Side-chain swaps in a nanobody against an archaeal protein

The target is a carboxymuconolactone decarboxylase family protein from a Candidatus Jordarchaeia archaeon: MSPKGEEALKAFQKFSEEFPEDFKRFTAFAAKPYAFFDPKTRELIITTILATKGYESEFKFHLNELVRNGFTVEELRNLLLLILTYLGAPKFLQVFRWCKEEGKL

The starting binder is a 118-residue nanobody: QVKLEESGGGLVQAGGSLRLSCAASGRTISTYLMGWFRQTPGKERELVAAIFPSGRTTHYADSVKGRFTISRDNAKSTVYLQMNSLKPEDTAVYYCAALRVPPFYFYWGPGTQVTVSS

Here is the predicted structure of the unmutated complex.
């Protein structure tokens, strides 16, 4: 686990200790979509949301989970085309680069 | 990339005890927040208990406090739920969960049935 990962986990632990009722509600709420959607659909939605942000590490993690759950290269190319048409060339090029760096294109 | 599998469920009389186990494979759980959820037909999954990697920070649903104990053995990649003083209301499918932070990512097991008869 990276130093940033350790810091995030420690912060979440402190949140749970200081706000235990909110922690329990948040955790239950955040878990609901993981039980509702099949994994491929869920990961496609999350990966697409993260593509709209500058969250490179999170995007790459969820892209890997998406591919592990059966997302094909053809599907990924078409996702990139949707990104191009809705978000423009700069975001398309950024996300294309992330996919190349992860070996998924 | 974490695969979870629950065991230890079954039928037990009210007042009895069960110990659920959750074995993880694929990755060690030493850096994961682990938990147990339960679900009855027609209802949403509810959090029962959670345990942070060190084992020192734990959380419980109010309905199980004092009766259930969550624990973990990081060397064996296993999480346990000791369920004492069981009530018919505890009847549910119990799911093991692993939460990665960061990113927020939940892994689920397939669940194990616990049935408490009166």

The site is almost entirely helical. Target Leu9, Phe12, Phe23 and Phe26 form a hydrophobic patch, met by the nanobody's three binding loops, CDR1 to CDR3. CDR3 also reaches target Tyr34 and a more polar area around target Glu58, Phe61, His62 and Glu65.

All structures and binding effects here are computed, and none has been measured. Residues are numbered sequentially along each chain, without an antibody scheme. Each round makes swaps in the best nanobody so far, called the reference.

Round 1. Q: What do Val101Arg and Pro102Thr do in CDR3? A: They are predicted to be neutral, so the reference stays. Arginine keeps valine's contacts with target Leu9 and Phe12 and adds Ala8, while threonine only grazes target Gly5 and Ala8, where proline rests. Gain and loss may cancel.

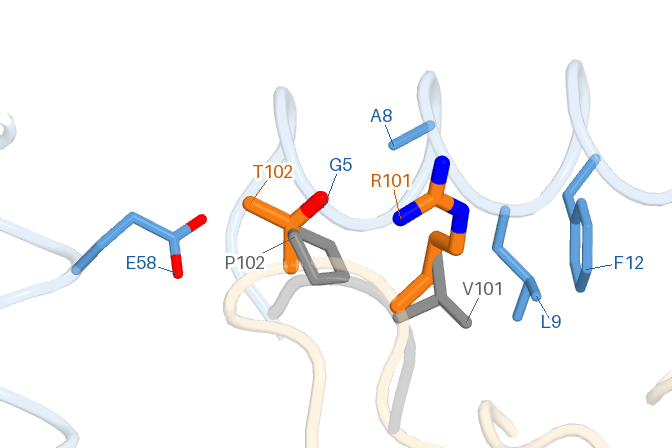
Val101Arg and Pro102Thr, with old side chains gray, new ones orange, and target residues including Gly5, Ala8, Leu9 and Phe12 blue. Throughout, dashed lines are the polar contacts of just the one model drawn; the text goes by what most predictions agree on, which may be fewer bonds.

Round 2. Q: How do Phe104Asn, Phe106Leu and Tyr107Gln fare? A: The design ranks far lower. Asparagine gives up the ring's contacts with target Phe12 and Phe26, leucine loses target Thr27 and Ala30, and glutamine finds no lasting partner. Stripping three rings from CDR3 probably leaves hydrophobic surface poorly covered.

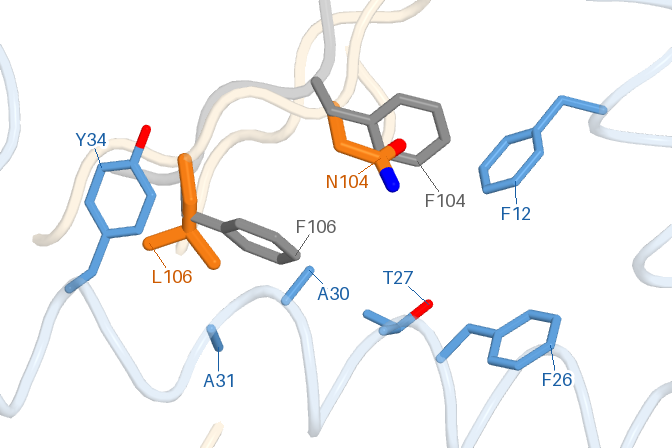
Phe104Asn and Phe106Leu beside target Phe12, Phe26, Ala30 and Tyr34.

Round 3. Q: What about Phe52Tyr with Tyr105Leu? A: The calculation strongly disfavors them. In the reference, binder Phe52 in CDR2 lies against the hydrophobic patch, and binder Tyr105 hydrogen-bonds to target Arg42, Glu43 and Glu65. The variant cannot be placed reliably, so its contacts are unknown.

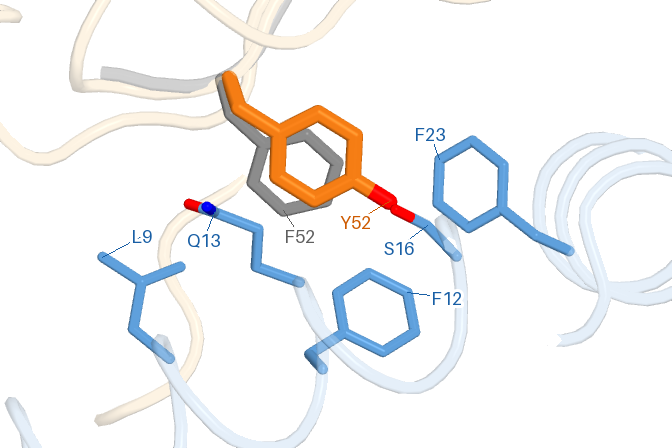
Phe52Tyr laid onto the reference's pose, near target Leu9, Phe12 and Phe23.

Round 4. Q: What follows from Phe52Arg, Phe104Leu and Tyr107Arg? A: They are predicted to be strongly deleterious. No dependable binding geometry emerges, but replacing two rings that touch target Phe12, one with a charged group, plausibly suits the patch poorly.

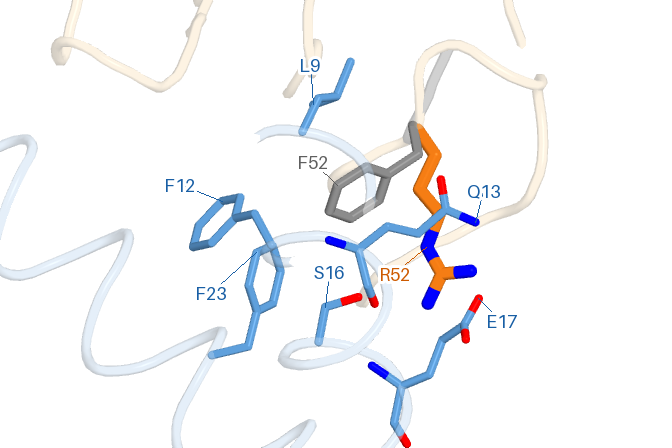
Phe52Arg overlaid on the reference's pose, near target Phe12, Gln13 and Phe23.

Round 5. Q: And Phe52Tyr paired with Tyr107Ser? A: This also ranks far lower, with no trustworthy placement. Binder Tyr107 only brushes target Phe61 and Glu65 in the reference, which casts suspicion on the added hydroxyl at 52. Still, serine could disturb CDR3 itself.

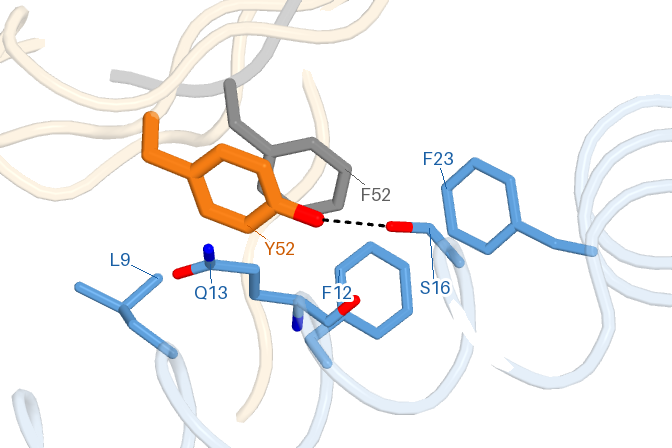
Phe52Tyr with target Leu9, Phe12, Gln13, Ser16 and Phe23.

Round 6. Q: What happens with Pro53Trp, Thr57His and Val101Trp? A: The trio is heavily disfavored by the calculation. The original, compact residues touch target Leu9, Phe12, Gln13 and Glu17. Larger rings may crowd that helix, though the modelled complex is too uncertain to show it.

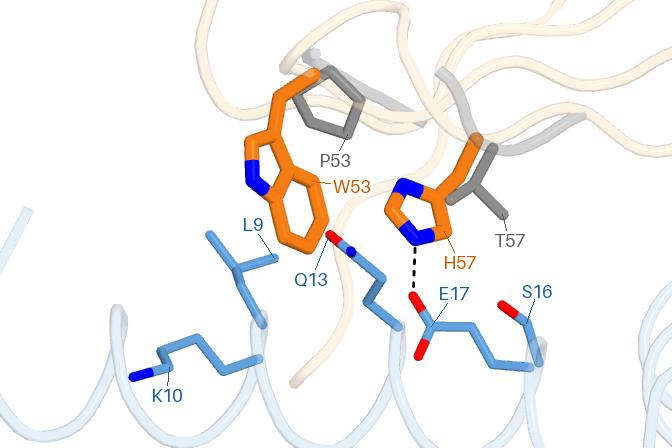
Pro53Trp and Thr57His near target Leu9, Gln13 and Glu17.

Round 7. Q: Where do His59Asp and Arg100Phe leave the design? A: It ranks far below the reference. The histidine hydrogen-bonds to target Ser16 and lies against Pro20, Phe23 and Lys24, while the arginine meets target Phe61. The new contacts are unresolved, but a short, charged aspartate seems a poor substitute for that ring.

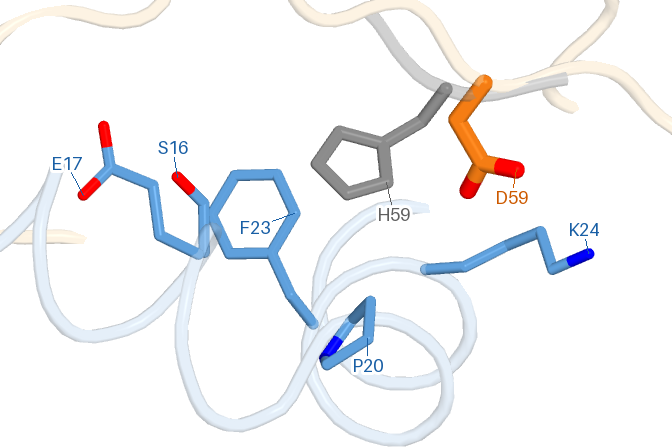
His59Asp with target Ser16, Pro20, Phe23 and Lys24.

Round 8. Q: What is the effect of Val101Met and Pro102Asp? A: They are predicted to be beneficial, and both enter the reference. Methionine adds target Ala8 to valine's contacts. Aspartate leaves Ala8, keeps target Gly5, touches Lys4 and hydrogen-bonds to Ser2. An acid often suits the start of a helix, which may outweigh repulsion from nearby target Glu58, though neither swap is tested alone.

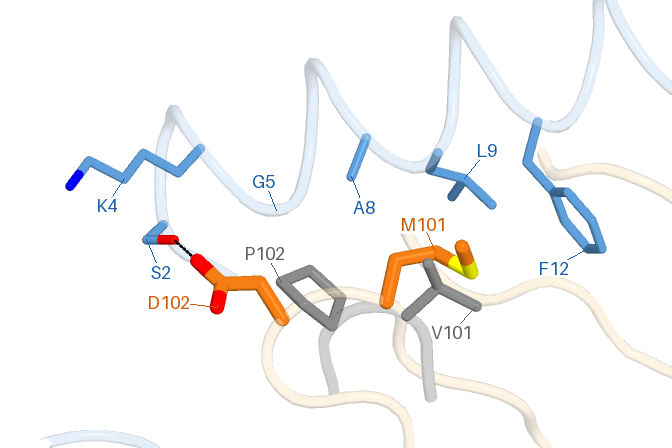
Val101Met and Pro102Asp near target Ser2, Lys4, Gly5 and Ala8.

Round 9. Q: How about Ala50Val, His59Lys and Phe106Tyr? A: The result ranks far lower. Valine still touches target Phe23, and tyrosine adds a hydrogen bond to the backbone of target Thr27. Lysine, however, loses target Pro20 and Lys24, and binder Thr57 lets go of target Glu17, suggesting a poorer CDR2 fit.

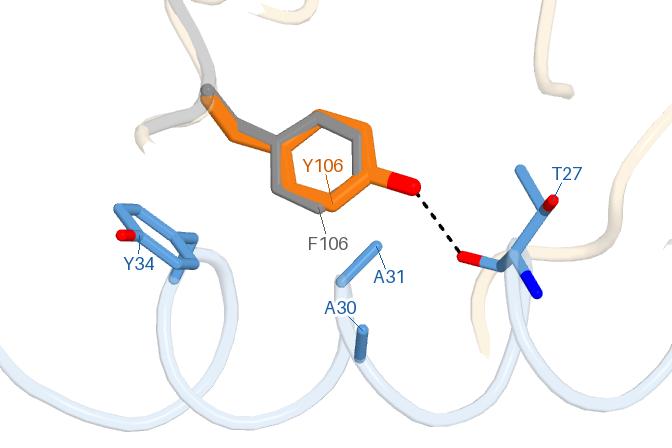
Phe106Tyr beside target Thr27, Ala30, Ala31 and Tyr34.

Round 10. Q: What if Phe106Tyr comes with Leu33Ile and His59Phe? A: The calculation disfavors the set. Tyrosine again bonds to target Thr27, but isoleucine trades target Phe23 for Leu9. Phenylalanine cannot make histidine's hydrogen bond to target Ser16, one possible cost.

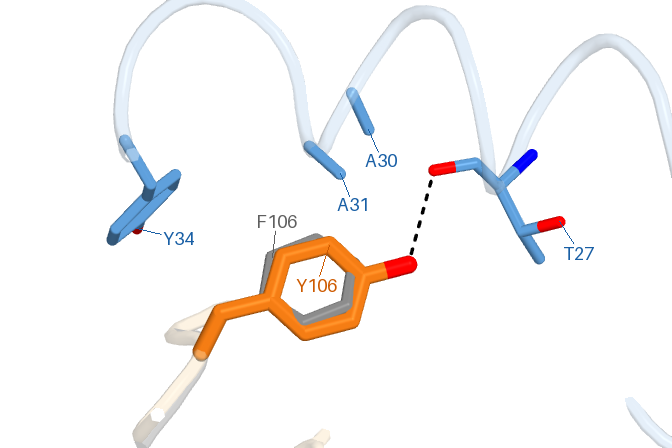
Phe106Tyr with target Thr27, Ala30, Ala31 and Tyr34.

Round 11. Q: How do Thr31Asp, Phe52His and Asp102Leu compare? A: They rank lower. Binder position 31 still touches target Met1. Histidine hydrogen-bonds to target Ser16 but loses Leu9 and Phe23, and leucine forfeits the bond to target Ser2. Either loss could contribute.

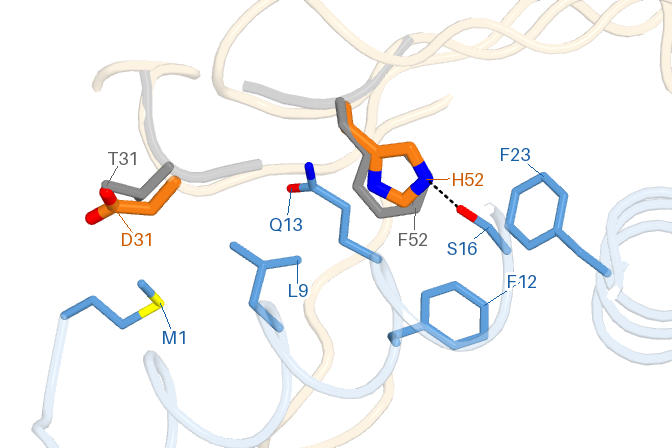
Thr31Asp and Phe52His near target Met1, Leu9, Ser16 and Phe23.

Round 12. Q: What comes of Thr57Leu and Tyr105Trp? A: The pair is predicted to be strongly deleterious. Leucine touches target Gln13 and Glu17 without threonine's hydrogen bonds. Tryptophan shifts toward target Ile46 and Leu50 and bonds to His62, abandoning Arg42, Glu43 and Glu65. Both polar spots may prefer a hydroxyl.

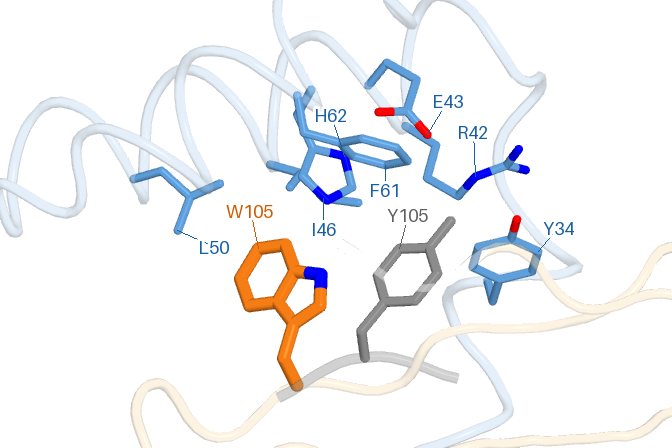
Tyr105Trp among target Arg42, Glu43, Ile46, Leu50 and His62.

Round 13. Q: What do Pro103Tyr and Phe106Trp change? A: The design ranks about level, and neither swap is kept. Tyrosine extends proline's contact with target Phe61 to Ser57 and Glu58. Perhaps offsetting this, tryptophan trades target Ala30 and Ala31 for Thr27, and binder Asp102 slips off target Lys4 and Gly5.

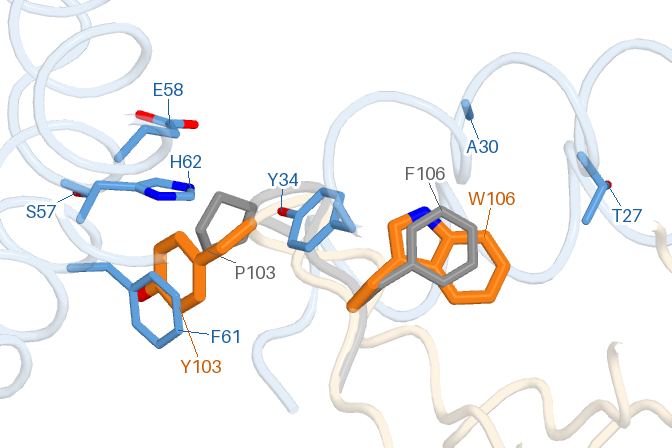
Pro103Tyr and Phe106Trp near target Thr27, Tyr34, Ser57, Glu58 and Phe61.

Round 14. Q: What about Pro103Tyr with Met101Val and Phe104Trp? A: This ranks higher and becomes the reference. Tyrosine again spreads across target Ser57, Glu58 and Phe61, with a backbone hydrogen bond to His62. Tryptophan adds target Phe12 and a backbone bond to Tyr34, while valine gives up target Ala8. Broader aromatic coverage is a plausible explanation.

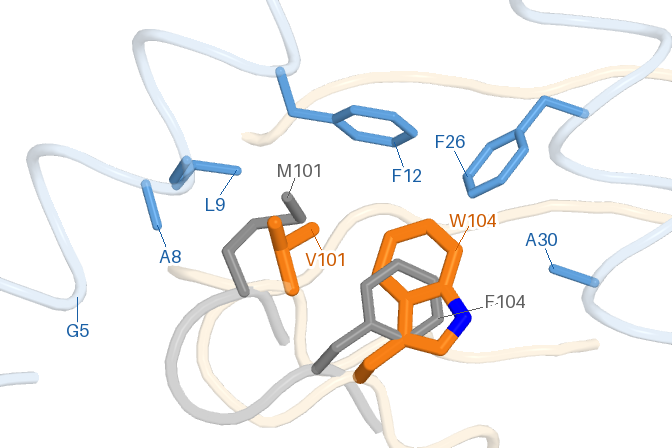
Met101Val and Phe104Trp beside target Ala8, Leu9, Phe12 and Phe26.

Round 15. Q: How does the design respond to Leu33Gly and Leu99Ile? A: It ranks lower. Neither new residue holds a contact. Binder Leu99 only skims target Phe12, whereas binder Leu33 in CDR1 sits against target Phe12 and Phe23, so its removal is the likelier cause.

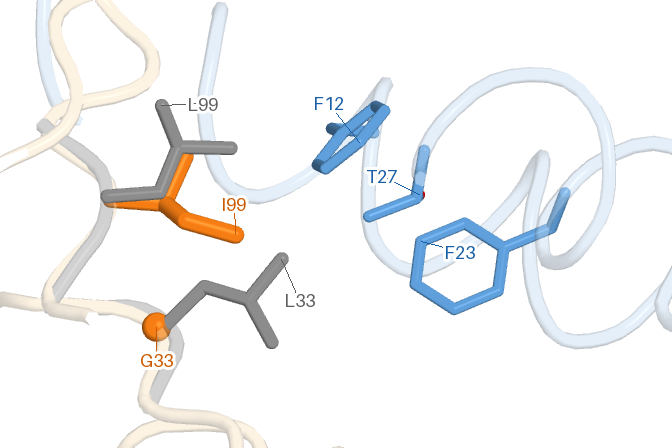
Leu33Gly and Leu99Ile near target Phe12, Phe23 and Thr27.

Round 16. Q: What results from Tyr32Leu and Trp104Phe? A: The calculation favors them, and both are carried forward. Binder position 32 has no stable target contact before or after. Phenylalanine keeps tryptophan's contacts with target Phe12, Phe26 and Ala30, without the backbone bond to Tyr34. The contacts do not explain this gain.

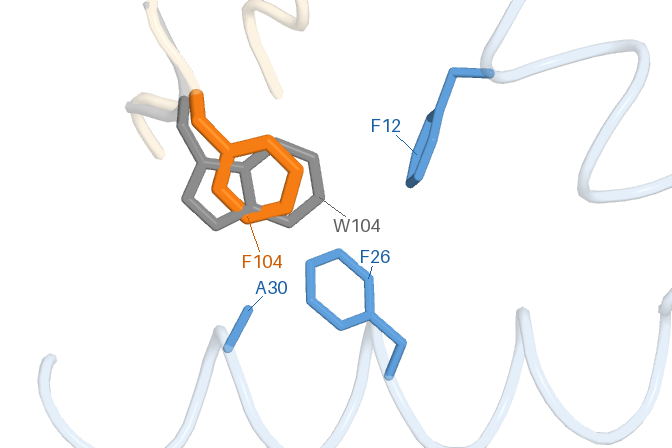
Trp104Phe with target Phe12, Phe26 and Ala30.

Round 17. Q: Where do His59Phe and Tyr103Gly land? A: They rank far lower. Glycine keeps the backbone bond to target His62 but loses all of tyrosine's packing. Phenylalanine drops the bond to target Ser16, and binder Tyr60 and Asp62 lose their polar links to target Lys24. Both regions probably contribute.

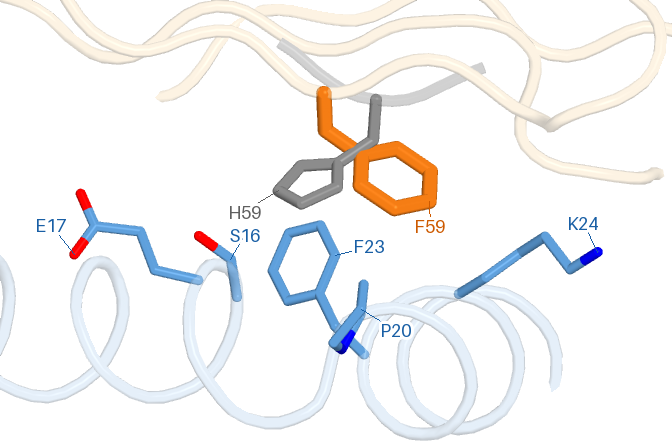
His59Phe beside target Ser16, Pro20, Phe23 and Lys24.

The best design is the one from round 16, which ranks far higher than the start: QVKLEESGGGLVQAGGSLRLSCAASGRTISTLLMGWFRQTPGKERELVAAIFPSGRTTHYADSVKGRFTISRDNAKSTVYLQMNSLKPEDTAVYYCAALRVDYFYFYWGPGTQVTVSS

Its net swaps are Tyr32Leu, Pro102Asp and Pro103Tyr, since positions 101 and 104 return to their starting residues. Its interface is predicted with confidence.

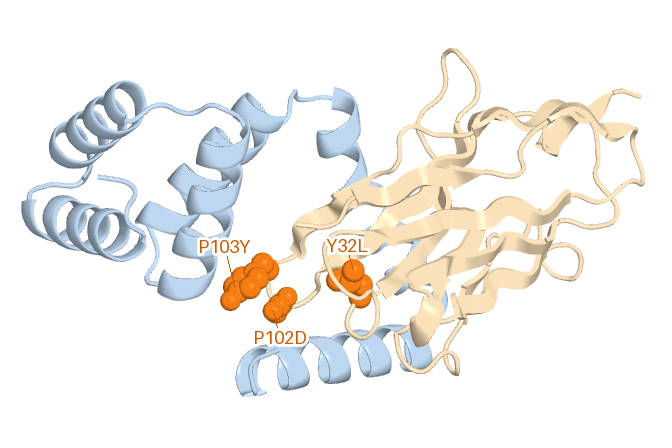
The final complex, with the target pale blue, the binder pale orange and side chains that differ from the start as orange spheres.

So what does this target want? The predictions favor a hydrophobic center, with binder Leu33, Phe52, Val101 and Phe104 covering the patch around target Phe12, and binder Phe106 on target Ala30, Ala31 and Tyr34. There is some latitude, as methionine at 101 and tryptophan at 104 also appear in favored designs.

Around that center, they favor side chains that both pack and hydrogen-bond: binder Thr57 at target Glu17, binder His59 at target Ser16, and binder Tyr105 near target Glu43 and Glu65. Aspartate at 102 and tyrosine at 103 belong to favored combinations, although the aspartate's bond to target Ser2 is absent from the final model.

Designs rank lower whenever they replace binder Phe52, Thr57, His59 or Tyr105, cut position 33 or 103 down to glycine, or remove the ring at 104. The same goes for replacing binder Tyr107, despite its slight contact. Because every swap comes with others, these are patterns across combinations. Together they favor keeping the aromatic center and its polar rim intact, and exploring at CDR3 positions 101 to 103.